Biochemist: Which surface does this nanobody cover on its target, a homeobox domain-containing protein from Zophobas morio?

The target sequence is: MWSTPERQTARRVLGNFIKNHTAPSEEECRNILLQEPCLKNRTPLQLKAWAYNQIKNVYYRKGPQQRKRWTTPEKAIVRNVFSNYINQKTYPSSEECRRVLELNPELQGRTVPQIKSFLQHAATKH

The starting binder is: DVQLQESGGGLVQAGGSLRLSCAASGSVSSFSMMGWWRQAPGKEREFVARIINSHMISLADSVKGRFTISIDSAENTLALQMNRLKPEDTAVYYCFAFIGRVYWGQGTQVTVSS

A model of the two together, with the target as the first chain:
């Protein structure tokens, strides 16, 4: 069972991953554990599983997720941030997509595949 | 690599103003996105403001009407003008810049006393 300090620490360091519905990699988990003495007795797999369960609990508490339509603000952010990729008919990496999700609260609940799919659509009409 | 340095933090009374600046080692107009996050002790890092392509601005609801984000081309800085400061604005404020990857500054302390 995770102690209260462990849960508080994990929520702090994993908050953006959970918010963005993106599980951390094992390497990201190892780096986090090196910086957090409170989690010294945890393994990367335990931290990853904890994050996955938080993501899953948010997902299932809302019931079956309906496909979200892109709002005007969401479209504007993605088109503007990735405009060079759209213009050049190229695609950002998954890592770039994750950073944009983390840096833009308006994209809460979006995923990397959803951004890539949006950009594919935008590039065919450009 | 890009380096970012915040300045302008300090201690201020509630109702007061501060202006934060973020100097970048490259041209601020070259970043796809720049902005500010803040972190109070024991809390998650919180979005404050960002600007995309030097013109598309967003602010957190908690700071709308009080904070203004801008690019100062002459100084080559990102600025955050903070007015009508409240004790809950007390935090370390971090500048970020994005072009392919994220760069963060070291942070500047803002303390608002009641």
């Amino acid at each position: 069972m995770w102690s209260t300090p462990e849960r508080q620490t994990a929520r702090r360091v994993l908050g953006n991953f959970i918010k963005n519905h993106t599980a951390p990699s094992e390497e990201e988990c190892r780096n986090i554990l090196l910086q957090e003495p409170c989690l010294k007795n945890r393994t990367p797999l335990q931290l990853k599983a904890w994050a996955y369960n938080q993501i899953k609990n948010v997902y299932y508490r809302k019931g079956p997720q309906q496909r979200k339509r892109w709002t005007t603000p969401e479209k504007a952010i993605v088109r503007n941030v990735f405009s060079n990729y759209i213009n050049q008919k190229t695609y950002p990496s998954s890592e770039e997509c994750r950073r944009v999700l983390e840096l833009n609260p308006e994209l809460q609940g979006r995923t990397v595949p959803q951004i890539k799919s949006f950009l594919q659509h935008a590039a065919t009409k450009h | 690599d890009v380096q970012l340095q915040e300045s302008g933090g300090g201690l201020v009374q509630a109702g007061g103003s501060l202006r934060l600046s973020c100097a970048a080692s490259g041209s601020v107009s070259s970043f796809s996105m720049m902005g500010w996050w803040r972190q109070a002790p024991g809390k998650e890092r919180e979005f404050v403001a960002r600007i995309i392509n030097s013109h598309m601005i967003s602010l957190a609801d908690s700071v709308k009407g009080r904070f203004t984000i801008s690019i100062d081309s002459a100084e080559n800085t990102l600025a955050l003008q903070m007015n009508r400061l409240k004790p809950e604005d007390t935090a370390v404020y971090y500048c970020f810049a994005f072009i392919g990857r994220v760069y963060w500054g070291q942070g500047t302390q803002v303390t608002v006393s009641s």

Structural biologist: It covers two helical stretches and an adjoining loop. All structures and binding changes here are computed predictions, not measurements.

The target's Leu103 is surrounded by the binder's Met33, Trp37, Phe96, Phe98, Val102 and Trp104. Binder Ile52 rests against target Ile77, Asn80 and Val81, while binder Asn53 hydrogen-bonds to the Asn80 backbone. In the target's loop, Asn104 and Glu106 engage binder Arg50, and Glu106 also meets binder Ser58.

Biochemist: With glycine in place of Ser58 and isoleucine in place of Phe98, does the binder keep, gain or lose binding?

Structural biologist: It is likely to lose a great deal. Ser58 hydrogen-bonds to target Glu106, and Phe98 lies against target Val81, Arg99, Val100 and Leu103. Both replacements are smaller, but the mutant cannot be placed reliably, so its contacts are unknown.

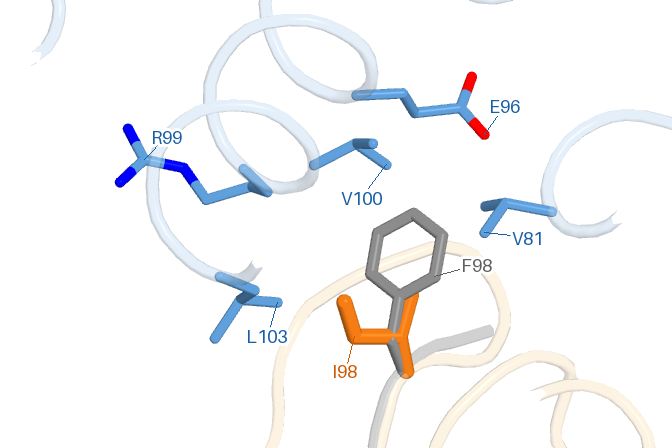
Isoleucine (orange) in place of Phe98 (gray), overlaid on the earlier pose, with target Val81, Arg99, Val100 and Leu103 (blue). Each close-up shows one of several predicted models, with close polar atoms joined by dashes; the text counts only contacts that most of the models share.

Biochemist: Are glutamine in place of Phe98 and tyrosine in place of Gly100 favourable or unfavourable?

Structural biologist: Unfavourable, by prediction. Glutamine trades the ring's packing for a hydrogen bond to the target's Val81 backbone, and tyrosine reaches target Asn84 and Tyr85. These gains may not repay the lost packing and the loss of binder Asn53's hydrogen bond.

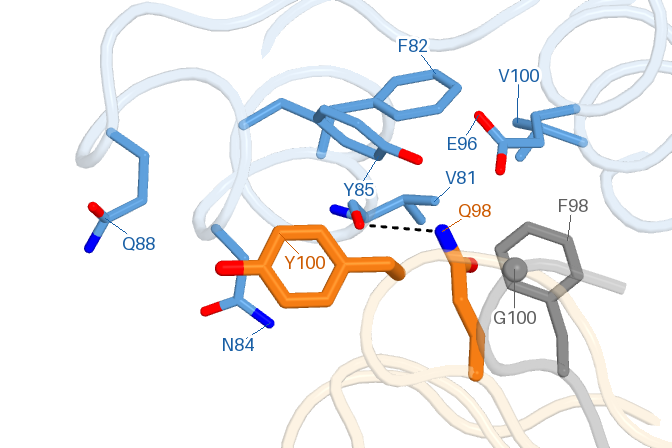
Glutamine in place of Phe98 and tyrosine in place of Gly100, with target Val81, Asn84 and Tyr85.

Biochemist: Is binding poorer or stronger with aspartate in place of both Ser29 and Ile99?

Structural biologist: Predicted binding is comparable, so the starting design stays. Neither position touches the target steadily before or after, which probably explains why the added charges matter little.

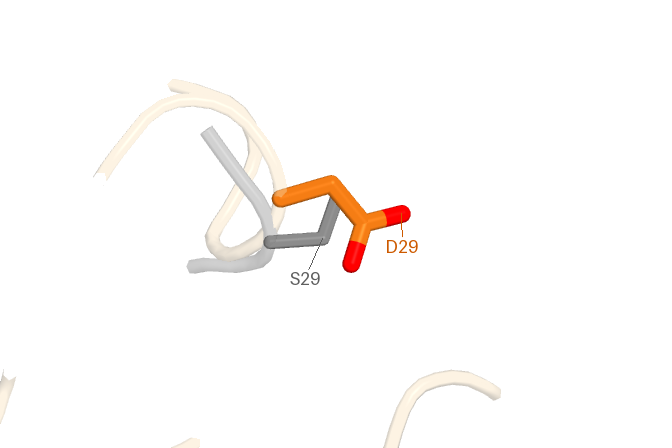
Aspartate in place of Ser29, with no target residue near enough to draw.

Biochemist: Does binding go up or down with histidine in place of Asn53 and leucine in place of Phe96?

Structural biologist: It is predicted to go down. The original residues supply a hydrogen bond to the target's Asn80 backbone and packing against its Leu103. Without a dependable structure for the mutant, I cannot say which suffers.

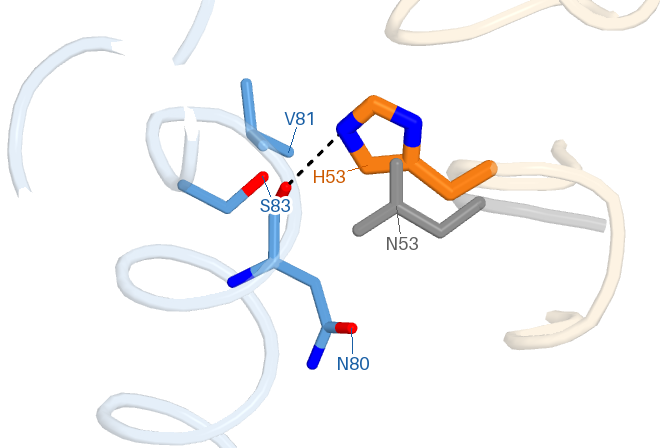
Histidine in place of Asn53, with target Asn80, Val81 and Ser83.

Biochemist: How does histidine in place of both Phe98 and Gly100 alter the interaction?

Structural biologist: Its computed strength is about the same, and neither change is kept. His98 retains contact with target Val100 and hydrogen-bonds to Glu96, but gives up Val81, Arg99 and Leu103. His100 hydrogen-bonds to target Tyr85. New polar contacts may offset the lost packing.

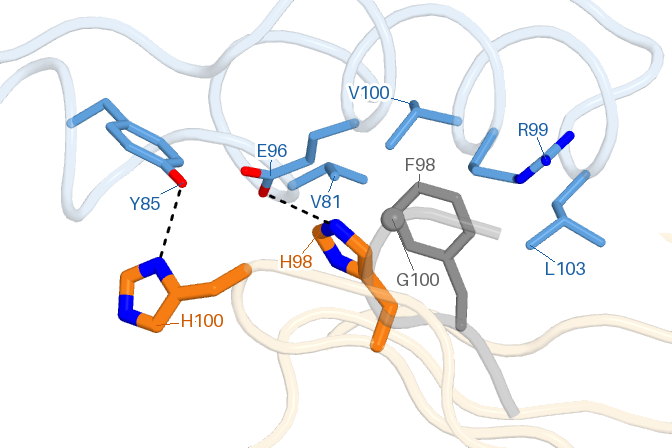
Histidine in place of Phe98 and Gly100, with target Tyr85, Glu96 and Val100.

Biochemist: With glycine in place of Arg50 and valine in place of Ile52, does it bind more or less avidly?

Structural biologist: Far less avidly, the prediction suggests, and no trustworthy arrangement emerges. Glycine cannot reproduce arginine's salt bridge to target Glu106 or its hydrogen bond to Asn104, and valine offers less surface to target Ile77 and Val81. Either could contribute.

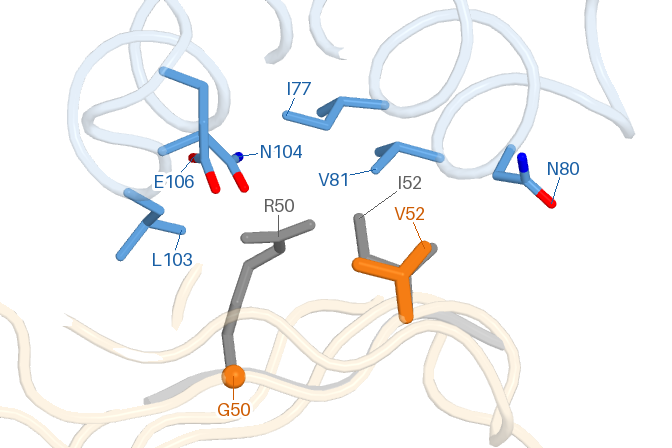
Glycine in place of Arg50 and valine in place of Ile52, overlaid on the earlier pose, with target Ile77, Asn104 and Glu106.

Biochemist: Is binding kept, gained or lost with arginine in place of Ser32 and tyrosine in place of Arg50?

Structural biologist: A large loss is expected. Ser32 only grazes target Val81, so arginine might crowd that spot, while tyrosine lacks the charge that pairs Arg50 with target Glu106. The mutant's placement is too uncertain to confirm either idea.

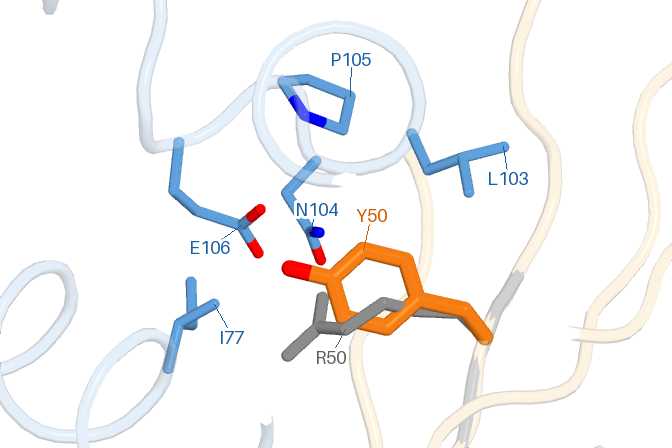
Tyrosine in place of Arg50, overlaid on the earlier pose, with target Asn104 and Glu106.

Biochemist: Do leucine in place of Ile52 and tryptophan in place of Phe98 favour or harm binding?

Structural biologist: They are predicted to harm it. Tryptophan touches the same target residues as phenylalanine, while leucine keeps target Ile77 and Asn80 but loses Val81. Binder Asn53 and Met56 also lose their contacts with Asn80, so the altered shapes may disturb the fit along that helix.

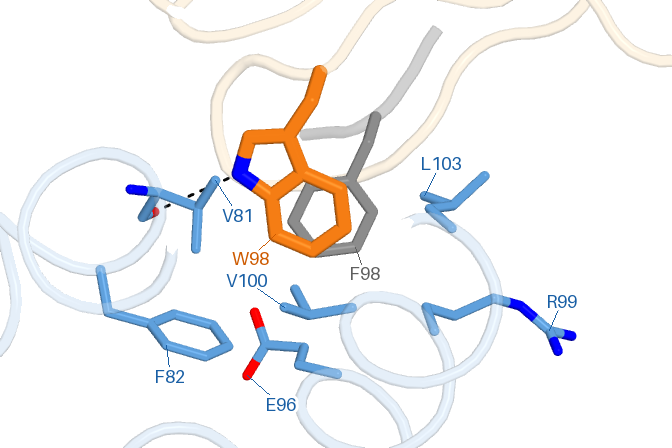
Tryptophan in place of Phe98, with target Val81, Arg99, Val100 and Leu103.

Biochemist: How does binding compare with glycine in place of Asn53 and isoleucine in place of Phe98?

Structural biologist: It is computed to be far poorer. The changes remove the side chain that bonds to the target's Asn80 backbone and the ring lying against its Val81 and Leu103. What contacts replace them is unresolved.

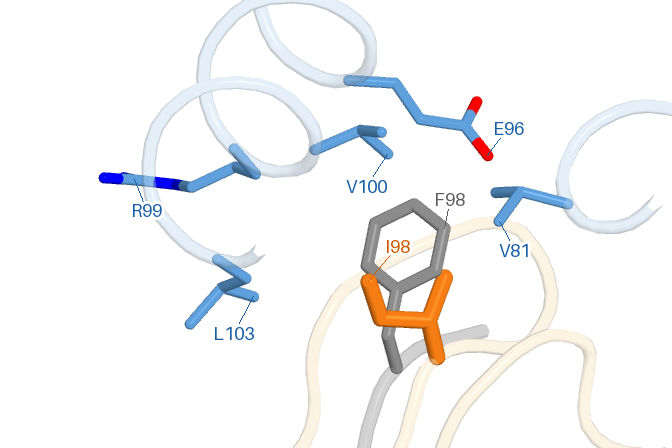
Isoleucine in place of Phe98, with target Val81, Val100 and Leu103.

Biochemist: Which way does binding go with phenylalanine in place of Asn53 and leucine in place of Gly100?

Structural biologist: Sharply down, in the prediction. Phenylalanine's side chain cannot hydrogen-bond to target Asn80, and leucine puts a greasy group where glycine brushes the target's charged Glu96. A polarity mismatch is plausible, though there is no reliable structure to show it.

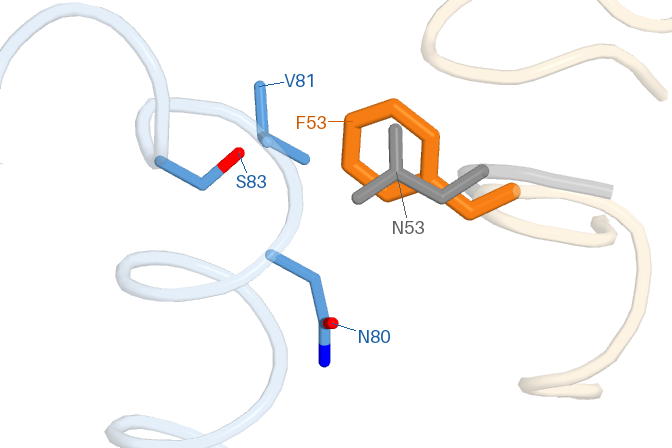
Phenylalanine in place of Asn53, with target Asn80, Val81 and Ser83.

Biochemist: What do tyrosine in place of Ile52 and tryptophan in place of Phe96 do to the interaction?

Structural biologist: The modelled interaction is greatly diminished. Ile52 already fits against target Ile77, Asn80 and Val81, and Phe96 against target Leu103. Larger side chains may lack room, but the mutant's geometry is uncertain.

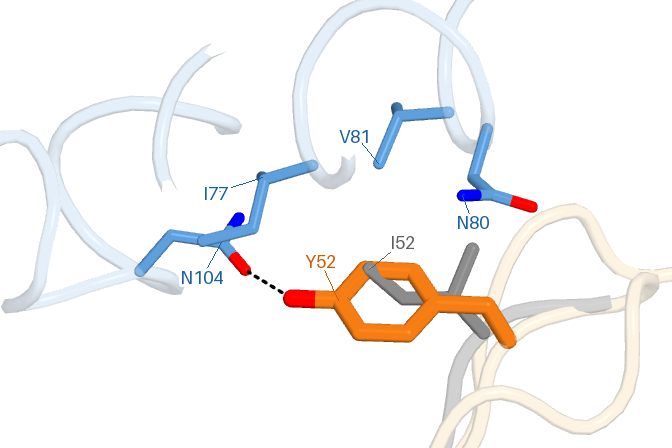
Tyrosine in place of Ile52, with target Ile77, Asn80 and Val81.

Biochemist: Is binding more or less avid with histidine in place of Arg50 and leucine in place of Ile52?

Structural biologist: Much less avid, as computed, with no credible placement. Histidine is shorter than arginine and mostly uncharged, so it probably cannot sustain the salt bridge to target Glu106. Leucine's different branching may add to the cost.

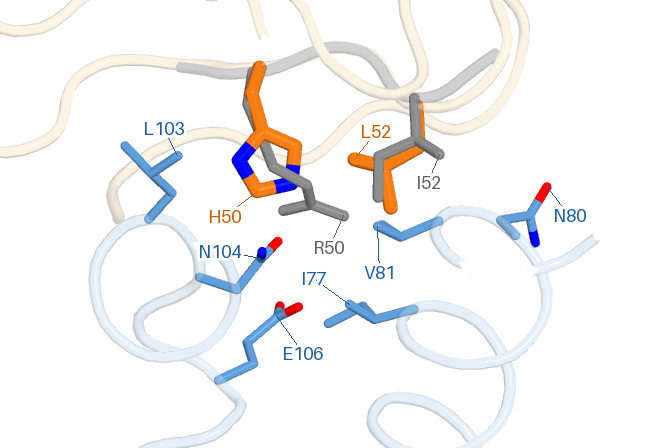
Histidine in place of Arg50 and leucine in place of Ile52, with target Val81, Asn104 and Glu106.

Biochemist: With valine in place of Asn53 and glutamine in place of Ser58, should it keep, gain or lose binding?

Structural biologist: It is expected to lose heavily. The original side chains hydrogen-bond to the target's Asn80 backbone and Glu106, respectively. Valine has no side-chain donor and glutamine is much longer than serine, but no firm contacts are available to explain the result.

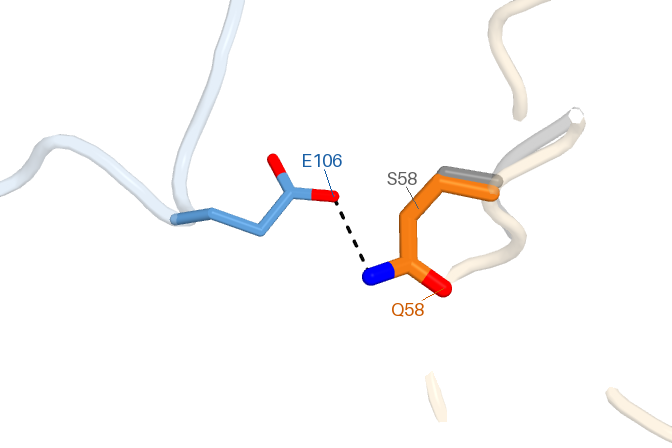
Glutamine in place of Ser58, with target Glu106.

Biochemist: Are threonine in place of Arg50 and aspartate in place of Asn53 favourable, neutral or harmful?

Structural biologist: Very harmful, by prediction, and the binder's position is unclear. Threonine removes the positive partner of target Glu106, and aspartate cannot donate a hydrogen bond to the target's Asn80 backbone. Both changes make the binder more negative here, which may suit this surface badly.

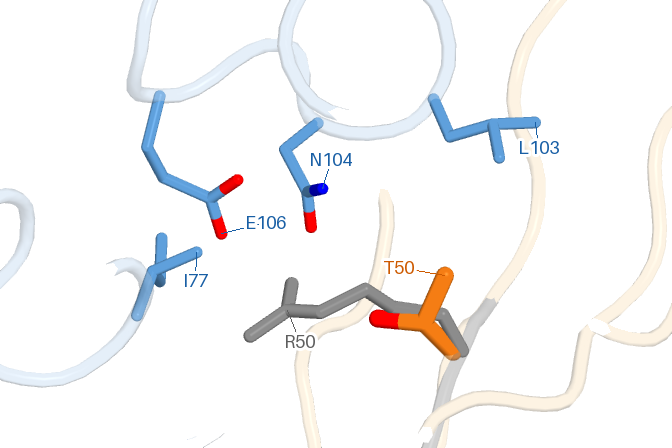
Threonine in place of Arg50, overlaid on the earlier pose, with target Asn104 and Glu106.

Biochemist: Is binding poorer or stronger with arginine in place of Asn53 and glutamine in place of Gly100?

Structural biologist: Predicted binding is stronger, making this the best design so far. Where asparagine bonds only to the target's Asn80 backbone, arginine bonds to the backbones of Asn80 and Val81 and lies along Asn80. Glutamine settles against target Glu96, which glycine hardly reaches. Long polar side chains seem to suit these sites, though neither change can be credited alone.

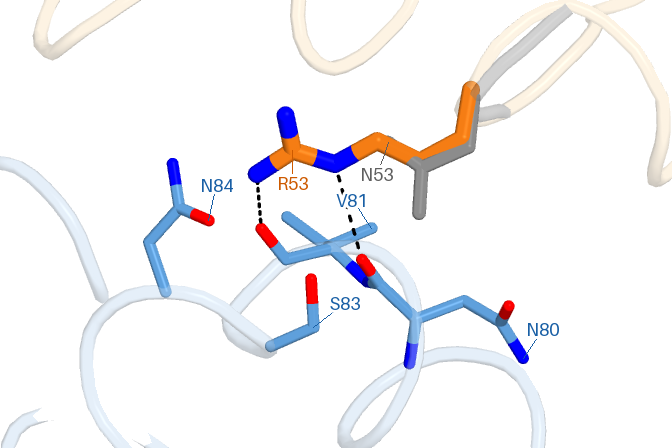
Arginine in place of Asn53, with target Asn80, Val81, Ser83 and Asn84.

Biochemist: From that design, does binding go up or down with leucine in place of Phe96 and threonine in place of Val102?

Structural biologist: It goes down in the prediction. Leucine still meets target Leu103, but threonine only skims it, unlike valine, and binder Trp104 loses contact with it. The hydrophobic enclosure around Leu103 probably loosens.

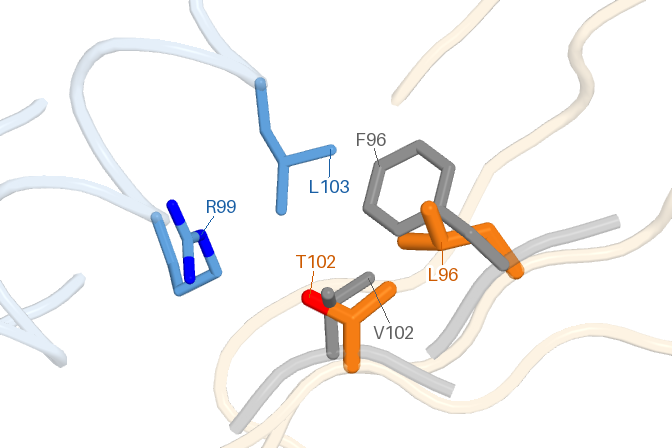
Leucine in place of Phe96 and threonine in place of Val102, with target Arg99 and Leu103.

Biochemist: How do valine in place of Ser32 and phenylalanine in place of Ser58 alter the interaction?

Structural biologist: The predicted interaction is enhanced, and both changes join the best design so far. Valine sits against target Val81, which serine only grazes. Phenylalanine exchanges the hydrogen bond to target Glu106 for packing against Ile77 and Glu106, while binder Met56 lets go of Ile77. Added nonpolar contact apparently outweighs those losses, so the serine's hydrogen bond is dispensable here.

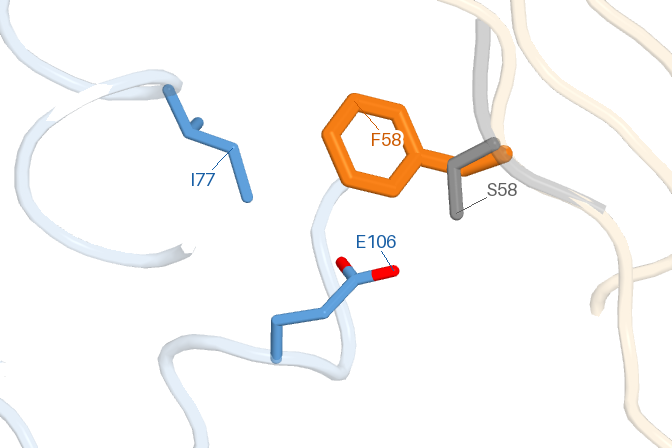
Phenylalanine in place of Ser58, with target Ile77 and Glu106.

Biochemist: Does that design bind more or less avidly with threonine in place of Arg50 and serine in place of Ile52?

Structural biologist: Far less avidly, as modelled. These small polar residues probably cannot replace arginine's hold on target Asn104 and Glu106 or isoleucine's cover of Ile77 and Val81, although the mutant yields no convincing complex to inspect.

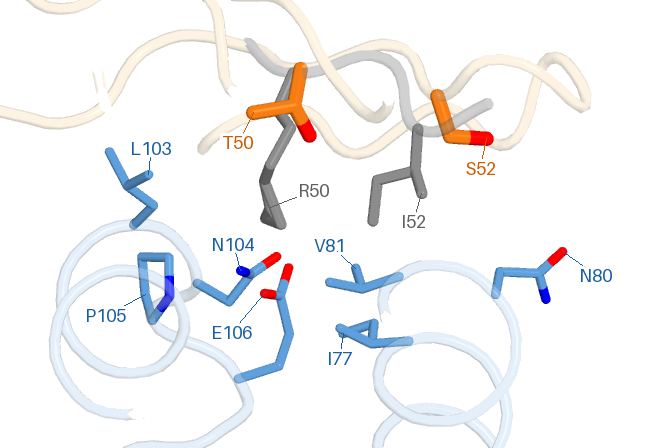
Threonine in place of Arg50 and serine in place of Ile52, overlaid on the earlier pose, with target Ile77, Val81 and Glu106.

Biochemist: With lysine in place of Gln100 and aspartate in place of Val102, is binding kept, gained or lost?

Structural biologist: A gain is predicted, and both changes are kept. Lysine preserves the contact with target Glu96 and adds a hydrogen bond to Tyr85. Aspartate still touches target Leu103 and forms a salt bridge with Arg99, which binder Phe98 no longer contacts. Together they plausibly complement the opposite charges on this helix.

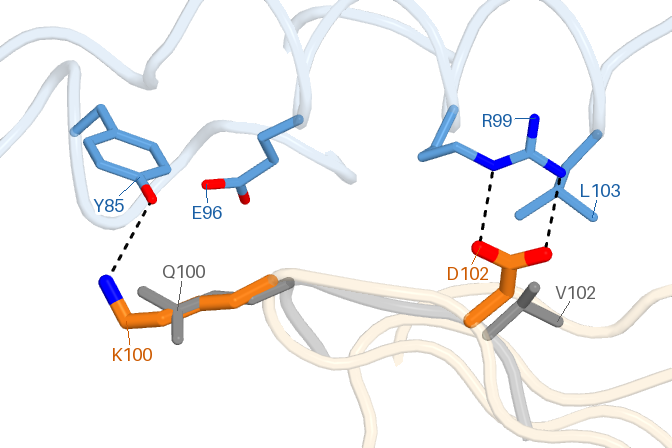
Lysine in place of Gln100 and aspartate in place of Val102, with target Tyr85, Glu96, Arg99 and Leu103.

Biochemist: Which design is best overall?

Structural biologist: That one, with far better predicted binding than the start and a confidently modelled interface. It carries Val32, Arg53, Phe58, Lys100 and Asp102.

Its sequence is: DVQLQESGGGLVQAGGSLRLSCAASGSVSSFVMMGWWRQAPGKEREFVARIIRSHMIFLADSVKGRFTISIDSAENTLALQMNRLKPEDTAVYYCFAFIKRDYWGQGTQVTVSS

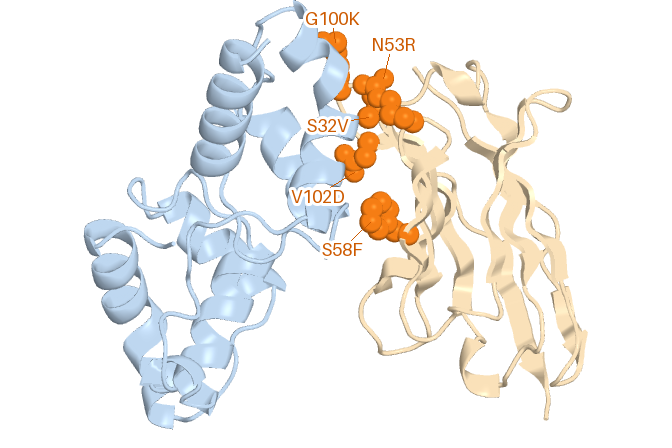
The final complex, with the target pale blue, the binder pale orange and side chains that differ from the start as orange spheres.

Biochemist: What does this target want from a binder?

Structural biologist: The predictions favour a hydrophobic centre bordered by matched polar groups. Binder Met33, Trp37, Phe96, Phe98 and Trp104 enclose target Leu103, while binder Val32, Ile52 and Phe58 cover the patch formed by target Ile77 and Val81.

Around that centre, they favour arginine at binder position 50 for target Asn104 and Glu106, and arginine at 53 for the target's Asn80 and Val81 backbones and, in the final design, Ser83. Lysine at binder position 100 suits target Tyr85 and Glu96, and aspartate at 102 suits target Arg99.

They argue against replacing binder Arg50 or Ile52, resizing Phe96, or putting short or nonpolar side chains at 53. At binder position 98, mutants with isoleucine, glutamine or tryptophan fare worse, while the one with histidine holds level. Because the changes all come in pairs, each of these single-position preferences remains an inference.